Target, a MoaD/ThiS family protein from a candidate division NC10 bacterium: MEVHLTATLRRFLPPGTPGDHVRLDVSPGTTVGQVVHSLRVPDDLERLTVVNGRDAGPDHVLSDGDVLSLFPPLAGG

Starting design, a 72-residue minibinder: SMSEETGTGMIAIYNKLITAIELRLKALERGGADGEDPEYKQLEDDRKEYKEFRKDYKEALKKKRAERLAQN

Folding the sequences together gives this model.
């Protein structure tokens, strides 16, 4: 699967990552919250979470080939 | 490869984000902000990034639709 980190969230990409996303292998049953945690994005940091072009919560179960995108809050928070 | 549904959804997401940024920039401008204001500068950078990503999804969606039509 792919995880895209945008704007100020790009700082959570692994060092030396070319481009704007990272490919991850996930086990069956892995959730959005688990992936975000594994990238060391703080749990209390506000973000918009989108899977395959649709808003998704932290309990959303991911599948192979999914595209997860993270966006910072727009209006400051 | 990206599905047409994913491409359409991502473009809609970026449209909403870009519109919201543009509204915030106008509000900051009415308050006297410009490119030296850190929030204004960050929003300009974010808008540029999101427009580039939206362009990429539009190009990918156009290519996907052309491939589907060529198969029919």
């Amino acid at each position: 699967m792919e995880v895209h980190l945008t704007a100020t969230l790009r700082r959570f990409l692994p060092p030396g990552t070319p481009g704007d996303h990272v490919r991850l292998d996930v086990s069956p049953g892995t959730t959005v919250g688990q992936v975000v945690h594994s990238l060391r994005v703080p749990d209390d940091l506000e973000r918009l979470t989108v899977v395959n072009g649709r808003d998704a919560g932290p309990d959303h179960v991911l599948s192979d080939g999914d595209v997860l995108s993270l966006f910072p809050p727009l209006a400051g928070g | 490869s990206m599905s047409e549904e994913t491409g359409t959804g991502m473009i809609a997401i970026y449209n909403k984000l870009i519109t919201a940024i543009e509204l915030r920039l106008k509000a900051l401008e009415r308050g006297g902000a410009d490119g030296e204001d850190p929030e204004y500068k960050q929003l300009e950078d974010d808008r540029k990034e999101y427009k580039e990503f939206r362009k990429d999804y539009k190009e990918a969606l156009k290519k996907k639709r052309a491939e589907r039509l060529a198969q029919n």

The target's site spans strand residues T6, V50, V67 and F71, nearby A7, R10 and D20, the N52–D55 loop and the L74–G77 tail. All structures and binding effects here are computed predictions rather than measurements. Each variant is built on, and compared with, the best design so far, called the baseline.

## K41A

Binder K41, on helix 2, makes no lasting target contact. Might the K41A variant be expected to bind more poorly?

No; predicted binding is similar, and the baseline stays. Alanine makes no lasting contact either, which probably explains why.

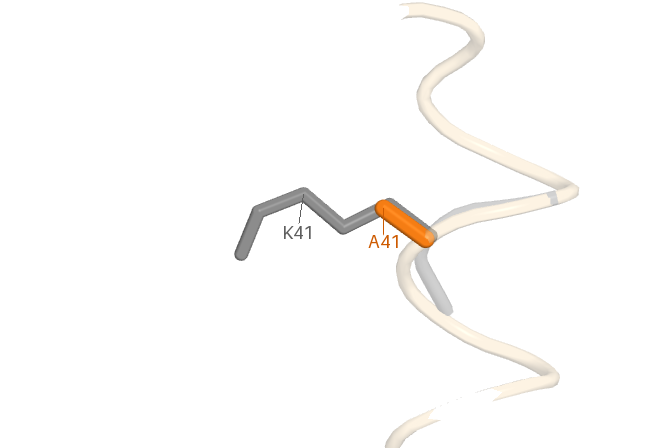
K41A, with the old side chain gray and the new orange; target residues, blue in other close-ups, are too distant to draw. Throughout, dashed lines are the polar contacts of just the one model drawn; some don't hold up in repeat predictions, and the text doesn't count them.

## T6P, E49D and F53Y

Binder T6 rests against target N52, and binder F53 against target D20. Binder E49 hydrogen-bonds to the target's A7 backbone and forms a salt bridge with its R10. Say we engineer in T6P, E49D and F53Y: gain, loss or no real change?

A large predicted loss. No reliable bound arrangement emerges, and this variant cannot separate the three swaps.

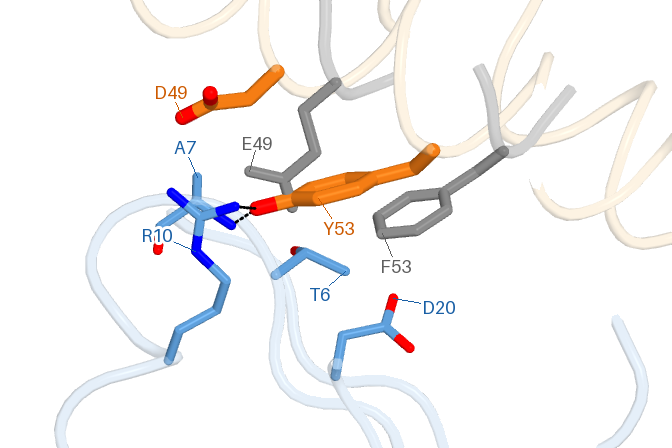
F53Y and E49D, with target T6, A7, R10 and D20.

## E49W

E49W replaces the glutamate that holds target A7 and R10. Would dropping it from the panel mean missing a better binder?

No, drop it; predicted binding falls sharply. The binder has no dependable placement, plausibly because tryptophan adds bulk and cannot form the salt bridge.

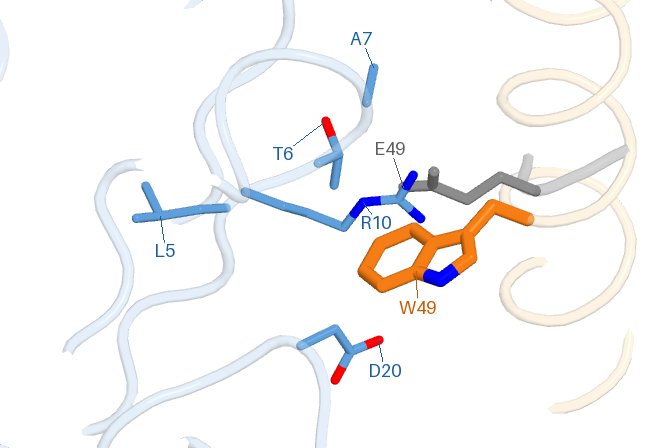
E49W, with target T6, A7, R10 and D20.

## F53G

F53G removes the helix 2 ring lying against target D20. Might we expect poorer binding?

No; it is predicted to bind better and becomes the baseline. Glycine makes no lasting contact, binder M10 gains contact with target F71, and binder Y50 loses its hydrogen bond to target T6. Perhaps a greasy ring is a poor neighbor for charged aspartate.

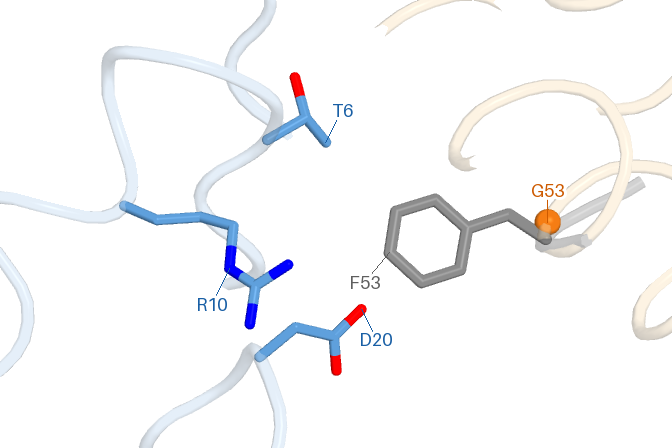
F53G, with target T6, R10 and D20.

## I13V

Binder I13, on helix 1, nestles against target V50, G53 and F71. Say we introduce I13V: gain, loss or no real change?

No real change is predicted, so I13 stays. Valine loses target G53 but keeps V50 and F71, apparently the contacts that matter more.

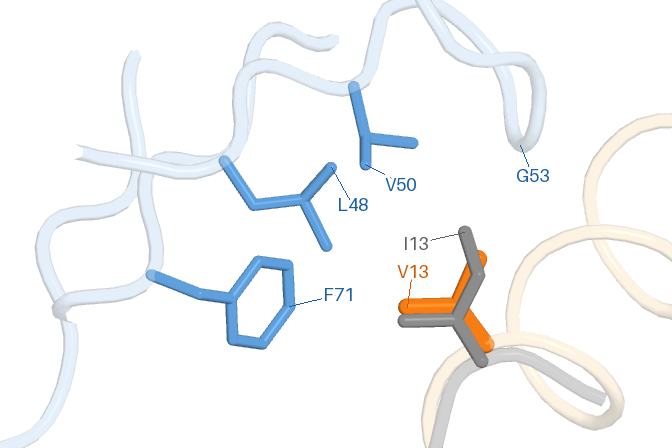
I13V, with target L48, V50, G53 and F71.

## G9L, A20F and R24I

On helix 1, G9 grazes target G53, while A20 brushes target L74 and R24 leans on it. Would skipping G9L, A20F and R24I cost us a better binder?

No; modelled binding is far worse. Binder L9 meets target G53 and R54, and binder F20 and L17 meet target L74, which I24 hardly reaches. Added contacts evidently need not help, though no single swap can be blamed.

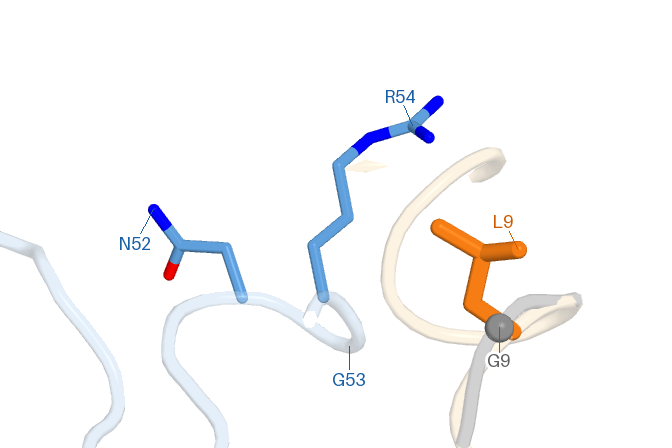
G9L, with target N52, G53 and R54.

## Y50D

Binder Y50, on helix 2, sits against target A7 and F71. Might Y50D be expected to bind more poorly?

Yes, much poorer binding is expected, with no trustworthy bound arrangement. A short, charged side chain probably cannot replace a ring on this nonpolar patch.

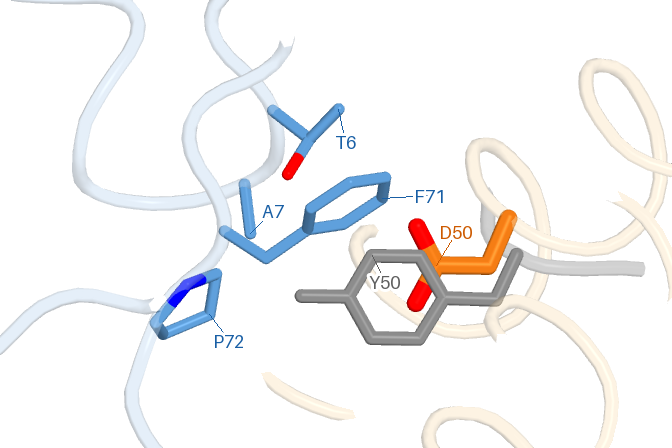
Y50D, with target T6, A7, F71 and P72.

## G9P

Binder G9 only skims target G53. Say we make G9P: gain, loss or little change?

A large predicted loss. Proline does settle against target G53, so contacts don't explain it. Lacking a backbone NH, it may distort helix 1.

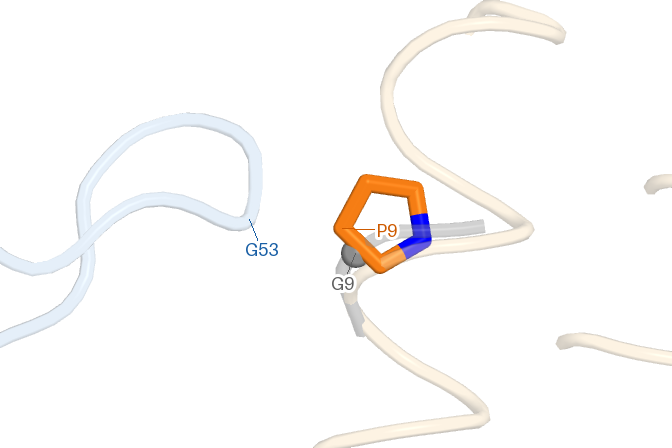
G9P, with target G53.

## T6V, I13M and A20I

Binder T6 hydrogen-bonds to the target's N52 backbone, I13 touches target V50, G53 and F71, and A20 grazes target L74. If I discard T6V, I13M and A20I, do I miss an improvement?

No; predicted binding declines steeply. Valine touches target N52 without the hydrogen bond, methionine keeps target V50 and F71, and binder I20 and L17 meet target L74. Binder M10 leaves target F71. The missing bond may contribute, but no swap is isolated.

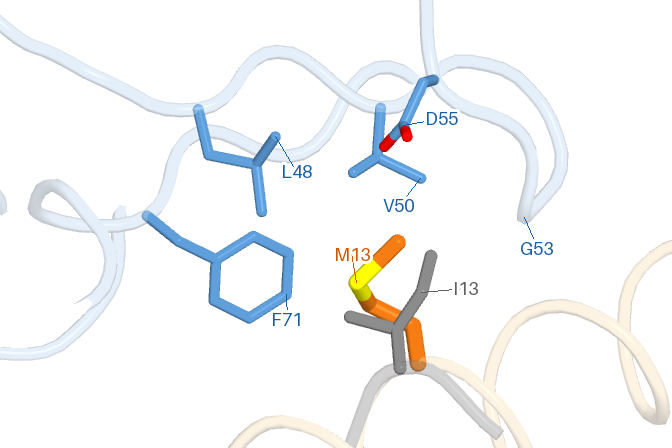
I13M, with target V50, G53 and F71.

## I13V, T19A and E44M

I13V shortens the side chain facing target V50, G53 and F71, while T19A and E44M alter positions without lasting contacts. Should we expect poorer binding?

No; predicted binding is similar, and the baseline stands. Valine again keeps target V50 and F71, and the other two stay off the interface. Binder E39 picks up target A75, to no evident benefit.

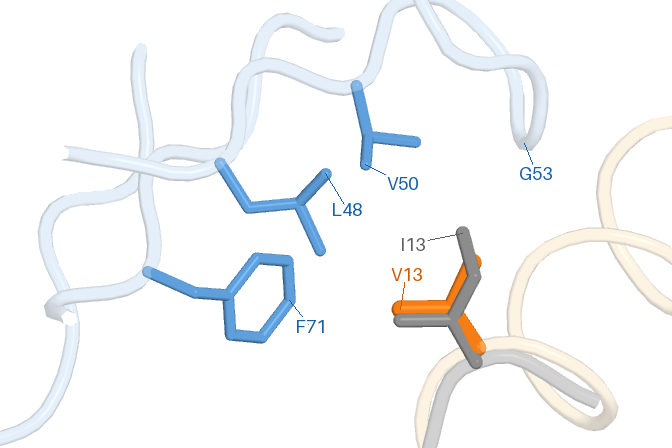
I13V, with target L48, V50, G53 and F71.

## T6P

Binder T6 touches target N52 and bonds to its backbone. Say we introduce T6P alone: gain, loss or neither?

A large predicted loss, with no reliable placement. Proline lacks threonine's hydroxyl and may also disturb the start of helix 1.

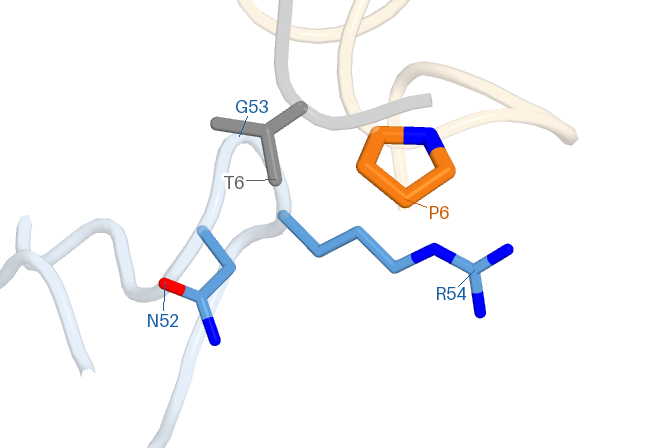
T6P laid onto the baseline's pose, with target N52, G53 and R54.

## Y50R

Y50R replaces the ring covering target A7 and F71. Would leaving it out mean missing a better binder?

No; computed binding is far worse, and no convincing complex forms. Both charges fare badly here, suggesting that this patch prefers an uncharged ring.

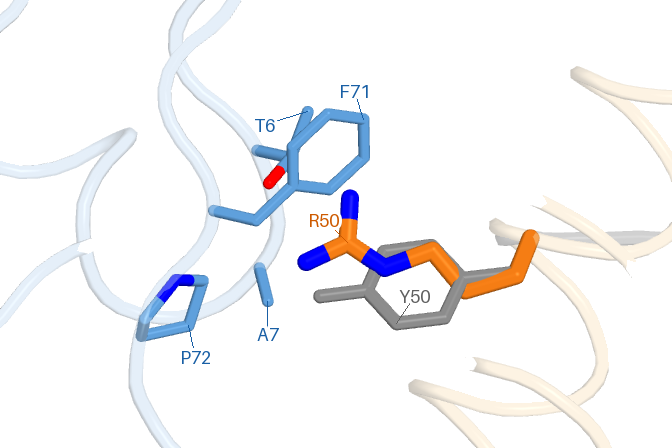
Y50R laid onto the baseline's pose, with target T6, A7, F71 and P72.

## E39Y

Binder E39, on helix 2, touches G76 in the target's tail. Might E39Y be expected to weaken binding?

No; better binding is predicted, and the swap joins the baseline. Tyrosine covers target A75 and G76, and binder R24 gains a hydrogen bond to the A75 backbone. A flat ring plausibly suits these small residues, which leave their backbone accessible.

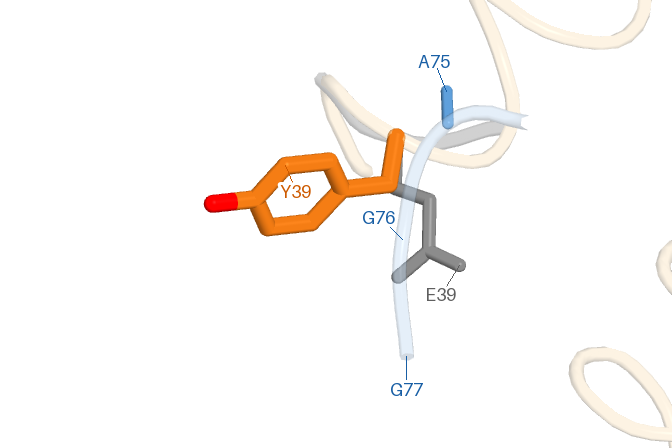
E39Y, with target A75, G76 and G77.

## I21S

Binder I21, on helix 1, presses against target L74. Say we engineer in I21S: gain, loss or no real change?

A predicted loss. Serine makes no lasting contact. Although binder L17 reaches target L74, binder Y39 loses target A75 and G76, and binder Q42 loses A75. Isoleucine's hydrophobic contact may help position the whole tail.

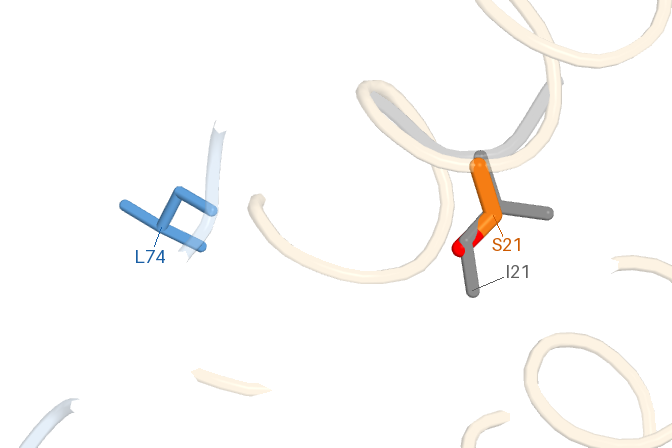
I21S, with target L74.

## Y39F, G53N and Y57F

On helix 2, Y39 covers target A75 and G76, G53 has no lasting partner, and Y57 brushes target V67. Would dropping Y39F, G53N and Y57F mean missing a better binder?

Yes; predicted binding improves, and all three enter the baseline. Binder F39 keeps target G76, N53 grazes target T6 and D20, and F57 has no lasting contact. Binder Y50 regains its hydrogen bond to target T6 and rests against it, while E49 loses touch with that residue. The binder's own T6 gains target V67 but loses its bond to target N52. No one swap can take the credit.

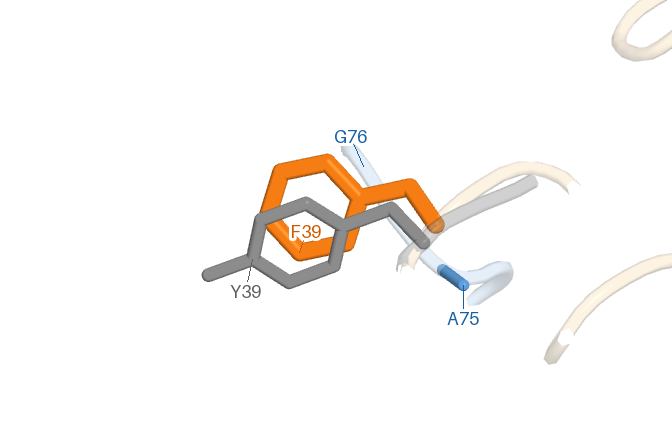
Y39F, with target A75 and G76.

## I21L

I21L changes the branching of the side chain against target L74. Might this variant bind more poorly?

Yes, poorer binding is expected. Leucine scarcely reaches target L74, and binder R24, Q42 and L43 lose their hold on target A75. Binder D46 gains target A7 and binder N53 bonds to target D20, but binder E49 sits near that aspartate's like charge. Shape seems to matter at position 21, as well as hydrophobicity.

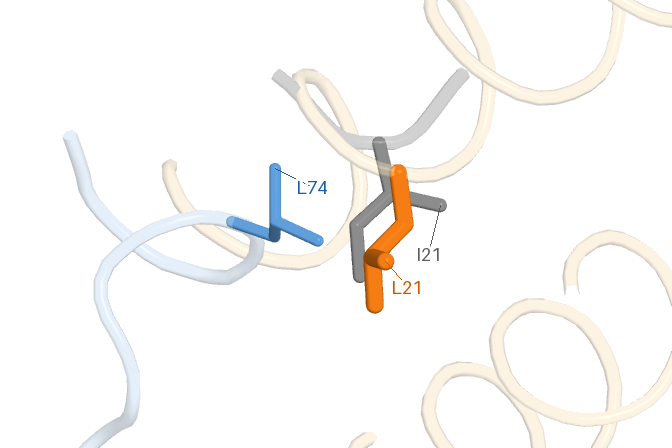
I21L, with target L74.

## L43W

Binder L43, on helix 2, lies against target A75. Say we make L43W: gain, loss or no real change?

A large predicted loss. Tryptophan keeps the contact and hydrogen-bonds to the target's A75 backbone, while binder R24 bonds to the target's G77 backbone. Binder Y50, however, loses its bond to target T6. The contacts hardly explain so large a drop; extra bulk may shift the binder's seating.

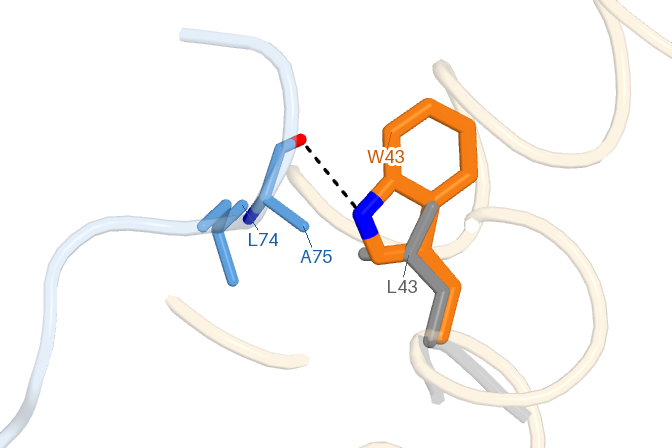
L43W, with target L74 and A75.

## What this target wants

The best design carries E39F, F53N and Y57F relative to the start, and is predicted to bind far better, with a confidently modelled interface: SMSEETGTGMIAIYNKLITAIELRLKALERGGADGEDPFYKQLEDDRKEYKENRKDFKEALKKKRAERLAQN

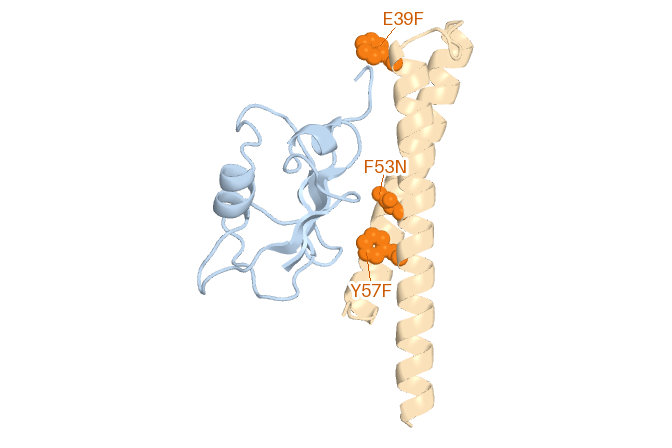
The final complex, with the target pale blue, the binder pale orange and side chains that differ from the start as orange spheres.

The predictions favor a largely nonpolar helix 1 face, with binder I13, Y14 and L17 around target F71; valine also serves at 13. On helix 2, they favor tyrosine at 50 against target T6, A7 and F71, and glutamate at 49 for target R10 and the A7 backbone. Along the target's tail, they favor binder isoleucine at 21, leucine at 43 and an aromatic ring at 39, with binder R24 bonding to the backbone.

They disfavor proline at binder positions 6 and 9, charge at 50, tryptophan at 43 or 49, and serine or leucine at 21. At binder position 53, beside target D20, they lean toward something smaller and less greasy than phenylalanine.